A histidine on a loop, flanked by leucines, marks the binding site on this target, a nucleotidyl transferase of the AbiEii/AbiGii toxin family from the Terrabacteria group. The binder is a 66-residue minibinder. All structures and binding changes here are computed, not measured.

Target: ECLVGVPAAVAVPCMTIPWQIAQKLHAVTAVLEEPKVNDRAHDLVDLQLLEGLLLDADLMPTRSACIAIFEARAQHPWPPRVATLPHWPLIYAGALEGLDHLELARTVDAAAQAVQRFVARIDRATKR

Starting binder: SRESRLKEFSLEELREAFREFARRKSRKTGRSVEEERERYSDTYAILLLLYARQHGLPPEAVAPFL

The binder's second helix initially lies across the target's Asp46, Leu49, Leu50 and Leu53. Each round edits the template, meaning the best design so far.

## Round 1

Q: Do D42F, I46S, L47I and L66A compromise binding?

A: Yes, predicted binding suffers badly, and no reliable pose emerges. In the template, Asp42 forms a salt bridge with target Lys24, while Ile46 and Leu47 cover target leucines. Removing both charge and nonpolar bulk probably hurts, though no edit is isolated.

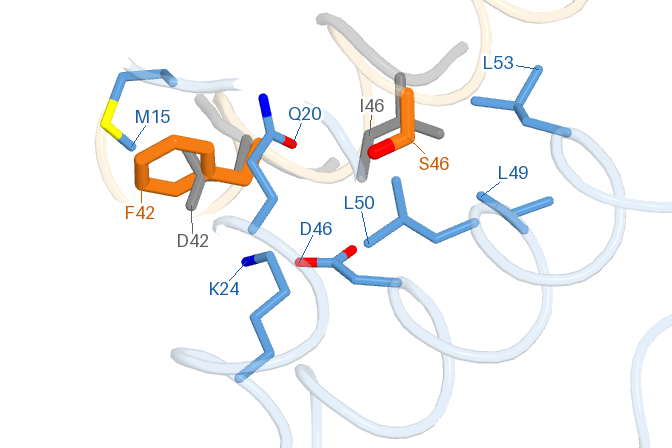
I46S and D42F, old side chains gray and new ones orange, with target residues including Lys24 and Leu49 in blue. Here and below, any dashes link polar atoms that lie close in one sampled model; the discussion ignores those that don't recur across predictions.

## Round 2

Q: What happens to affinity with L49F, R53S, A63G and L66T?

A: Predicted affinity falls sharply. The pose shifts, and binder Phe49 adds a contact with target Ile17, but Ser53 gives up the arginine's hold on target Gly52, Leu53 and Leu55. That loss may contribute.

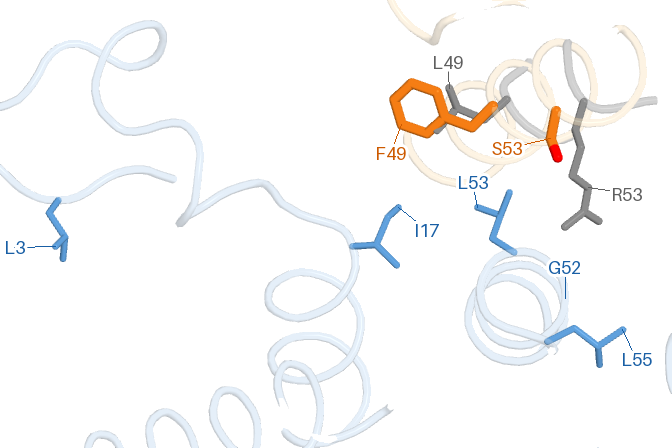
L49F and R53S with target Ile17, Gly52, Leu53 and Leu55.

## Round 3

Q: Does R53K weaken or strengthen the binder's grip?

A: Neither; the modelled grip is essentially unchanged, so the template stays. Lysine loses the arginine's packing but hydrogen-bonds to the backbone of target Gly52 and Leu53. Either long donor appears to serve.

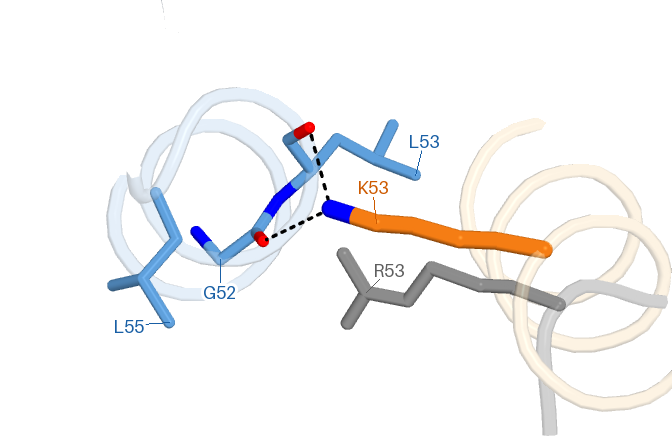
R53K with target Gly52, Leu53 and Leu55.

## Round 4

Q: Is Y40H likely to improve, impair or maintain binding?

A: It is predicted to maintain binding, and is not kept. Histidine loses the tyrosine's contacts with target His42 and Ala95. A new salt bridge from binder Lys25 to target Glu97 may compensate.

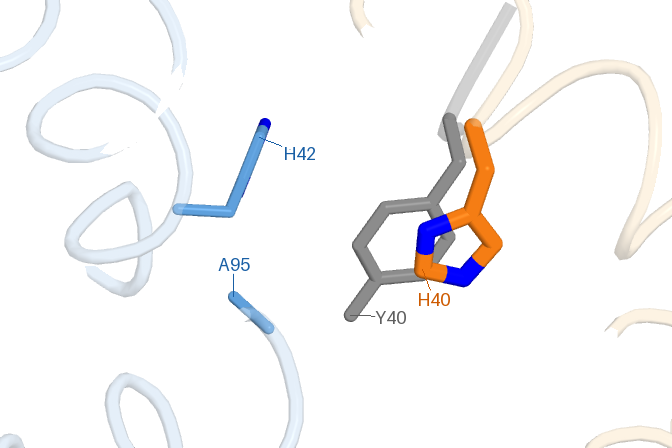
Y40H with target His42 and Ala95.

## Round 5

Q: Is the L47M variant a stronger binder than the template?

A: No, it is predicted to be equivalent, and leucine stays. As the pose shifts, the side chain trades target Leu49 and Leu99 for His101 and Leu102, apparently an even exchange.

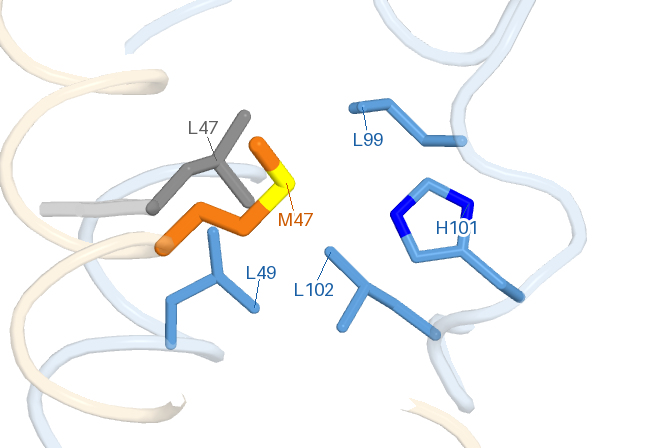
L47M with target Leu49, Leu99, His101 and Leu102.

## Round 6

Q: Do E8T, T43H, I46S and L66N compromise binding?

A: Yes, severely in the prediction, which finds no dependable pose. The template's Thr43 hydrogen-bonds to target Asp46, and its Ile46 rests on target Leu49 and Leu50. Small, polar serine probably suits those leucines poorly, but I46S is never tested alone.

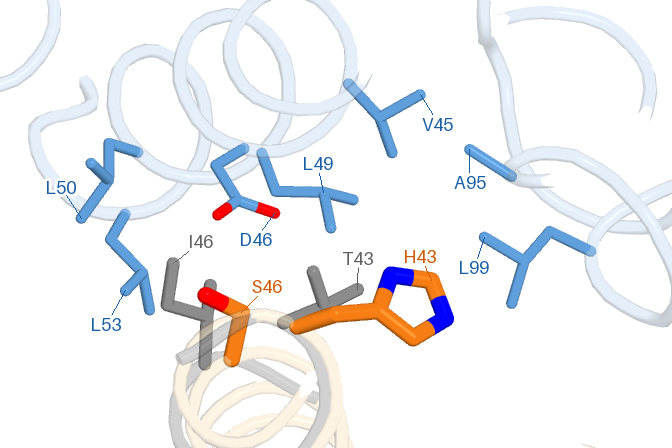
I46S and T43H, laid onto the template's pose, with target Asp46, Leu49 and Leu50.

## Round 7

Q: What happens to affinity when L50M is introduced?

A: Computed affinity holds steady, and the template is unchanged. Methionine, similarly nonpolar, covers target Leu49 and Leu53 just as leucine does.

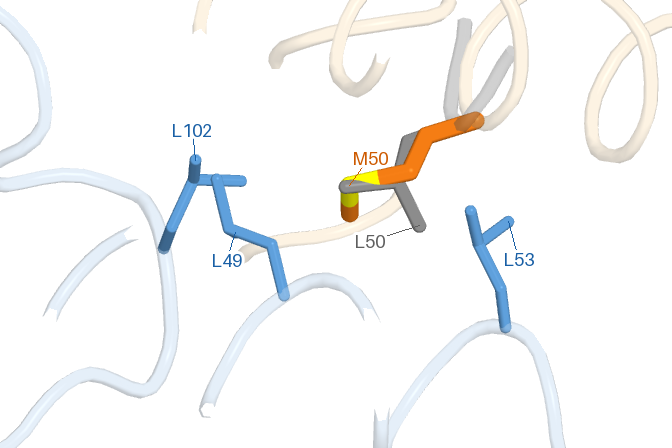
L50M with target Leu49, Leu53 and Leu102.

## Round 8

Q: Does A17W weaken or strengthen the grip?

A: It strengthens the predicted grip and joins the template. Ala17, in the binder's first helix, makes no lasting contact, whereas tryptophan reaches target Leu99, plausibly burying more nonpolar surface. The pose adjusts, and binder Lys25 gains a hydrogen bond to the backbone of target Gly94.

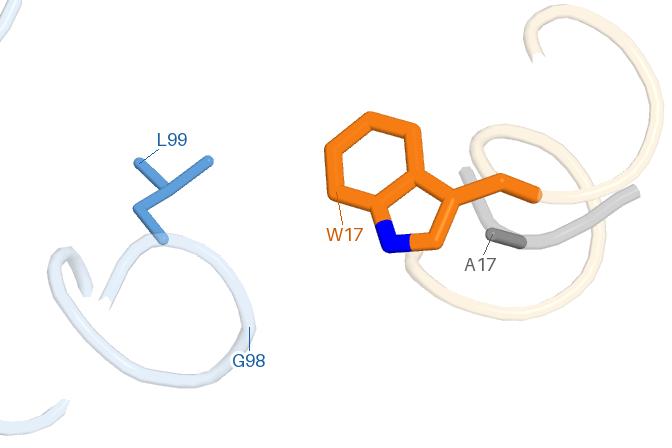
A17W with target Gly98 and Leu99.

## Round 9

Q: Should S1A improve, impair or maintain binding?

A: It is expected to maintain it, and serine stays. The binder's terminal Ser1 only grazes target Glu103, so there seems little for alanine to lose.

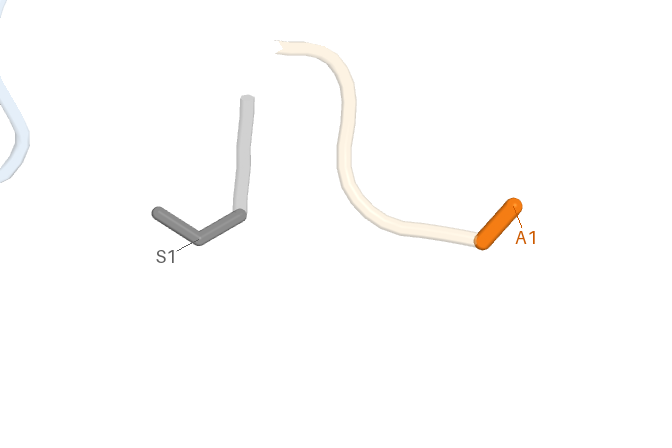
S1A, with the old binder laid onto the new pose and no target residue close enough to draw.

## Round 10

Q: Do S4F, K7E, E8W and Y51F make a stronger binder?

A: Yes, it is predicted to be stronger, and all four enter the template. In the binder's opening loop, Ser4 only brushes the target, but Phe4 nestles among target Gln48, Leu49, Gly52, Leu102, Glu103 and Leu104. Binder Glu7 and Trp8 newly meet target His101, while position 51 stays out of contact. The shifted pose also brings binder Ser1 and Glu3 against target Leu55. An aromatic ring among leucines looks favorable, though the gain belongs to the group.

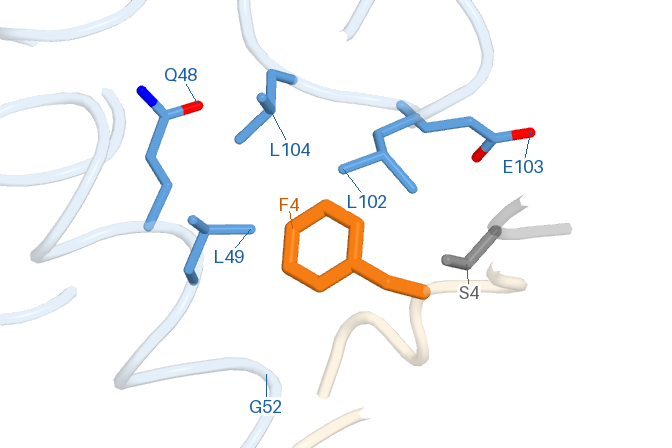
S4F, with the old binder laid onto the new pose, near target Leu49, Leu102 and Leu104.

## Round 11

Q: Does A45F compromise binding?

A: Yes, predicted binding is far weaker. Ala45, in the binder's second helix, has no regular partner, while phenylalanine reaches target Pro13. The pose moves, and binder Ser1 and Glu3 leave target Leu55. The bulk may lever the binder out of place.

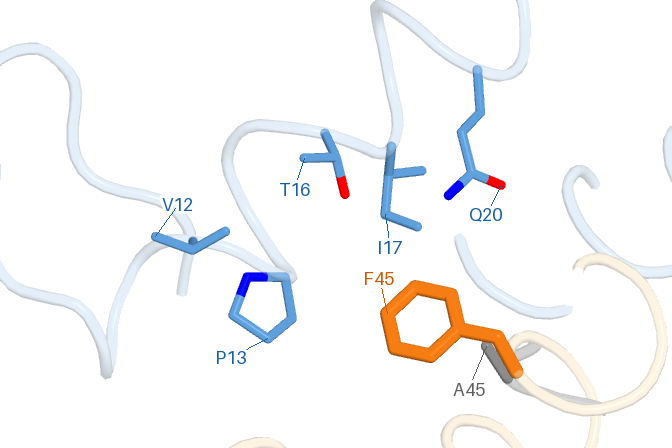
A45F with target Pro13, Thr16 and Ile17.

## Round 12

Q: What happens to affinity with T43L, A45E, L47W and L49Y?

A: Modelled affinity drops steeply, leaving no trustworthy pose. Leucine cannot make the threonine's hydrogen bond to target Asp46, and large rings replace leucines that lie against target Leu49 and Leu53. Lost bonding, crowding or the added charge could each contribute.

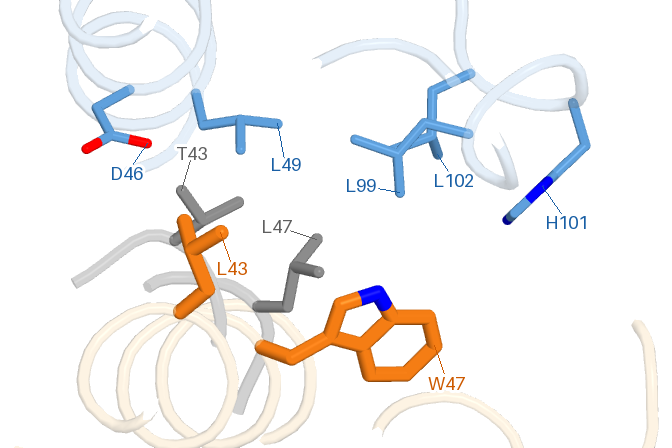
L47W and T43L, laid onto the template's pose, with target Asp46, Leu49 and Leu99.

## Round 13

Q: Do R5K, W8E, F9K and W17F weaken or strengthen the grip?

A: They greatly weaken the predicted grip. Binder Phe17 keeps the tryptophan's contacts with target Gly98 and Leu99, but Glu8 loses target His101, and the chain's start releases target Leu55. This suggests trouble in the opening loop, without singling out an edit.

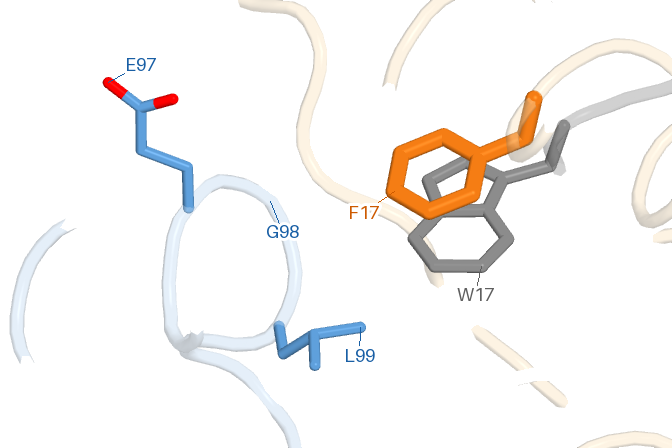
W17F with target Glu97, Gly98 and Leu99.

## Round 14

Q: Is D42N likely to improve, impair or maintain binding?

A: It is predicted to impair it. Neutral asparagine loses the salt bridge to target Lys24 and only skims that residue. The attraction apparently outweighs any repulsion between the binder's aspartate and nearby target Asp46.

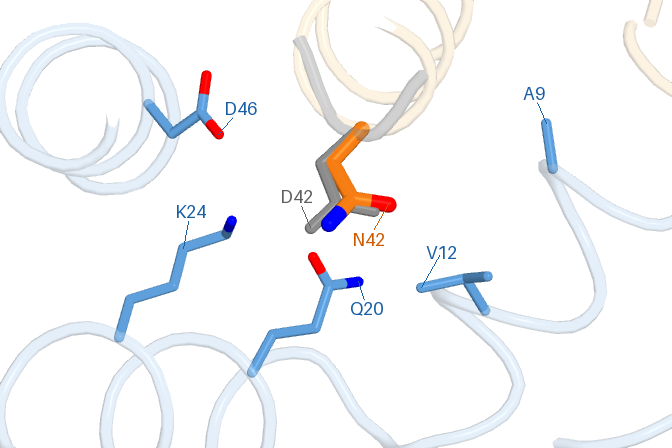
D42N with target Lys24 and Asp46.

## Round 15

Q: Is the W8Y variant a stronger binder than the template?

A: No, it is computed to be weaker. Tyrosine loses the contact with target His101, as does binder Glu7, and binder Ser1 leaves target Leu55. Tryptophan's broader ring may steady the whole loop.

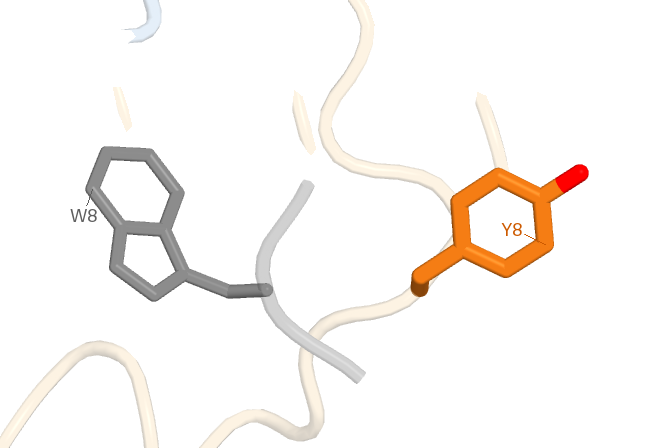
W8Y, with the old binder laid onto the new pose and no target residue close enough to draw.

## Round 16

Q: Do R2Y, Y40F, S41E and L50R compromise binding?

A: Yes, predicted binding is much worse, with no convincing pose. The template's Arg2 hydrogen-bonds to the backbone of target Glu103, and its Leu50 sits on target Leu49 and Leu53. Placing a charge against those leucines is one plausible cause.

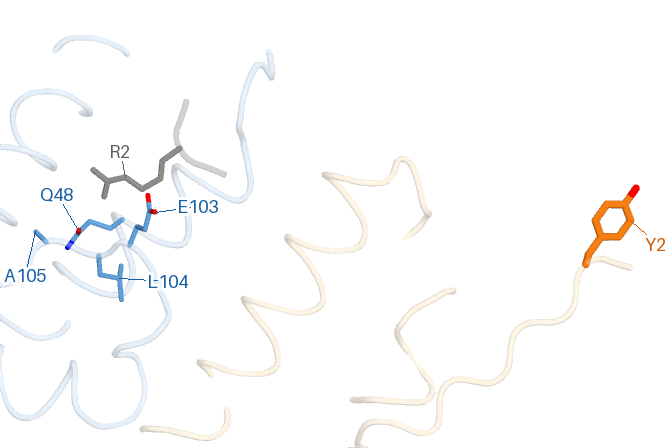
R2Y, laid onto the template's pose, with target Gln48, Glu103 and Leu104.

## What the target wants

The best design comes from round 10, carries S4F, K7E, E8W, A17W and Y51F, and is predicted to bind far better than the start.

Final binder: SREFRLEWFSLEELREWFREFARRKSRKTGRSVEEERERYSDTYAILLLLFARQHGLPPEAVAPFL

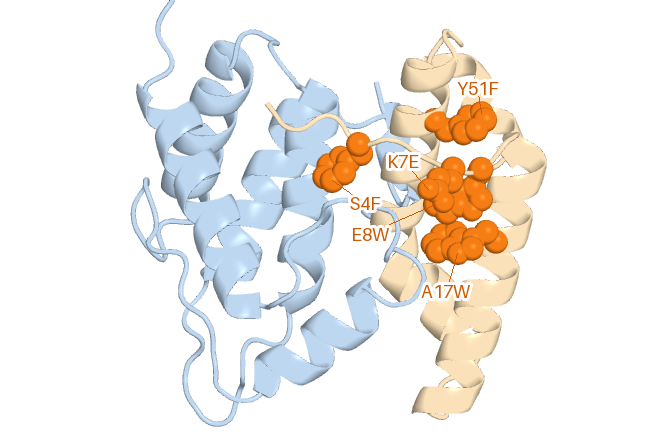
The final complex, target pale blue and binder pale orange, with side chains that differ from the start as orange spheres.

The predictions favor aliphatic side chains at binder positions 46, 47, 49 and 50, covering the target's Leu49, Leu50 and Leu53; methionine is tolerated at 47 or 50. Around that core they favor an acid at 42 for target Lys24 and a long hydrogen-bond donor at 53 for the target's backbone. Binder Thr43 pairs with target Asp46, though its worth is never tested separately.

The predicted gains come with aromatic rings that widen the interface: binder Trp17 on target Leu99, Phe4 among target Leu49, Leu102 and Leu104, and Trp8 on target His101. The predictions argue against neutralizing binder position 42, shrinking the ring at 8 or adding bulk at 45. Less certainly, since those edits come in groups, they also disfavor polar or charged residues in the nonpolar core.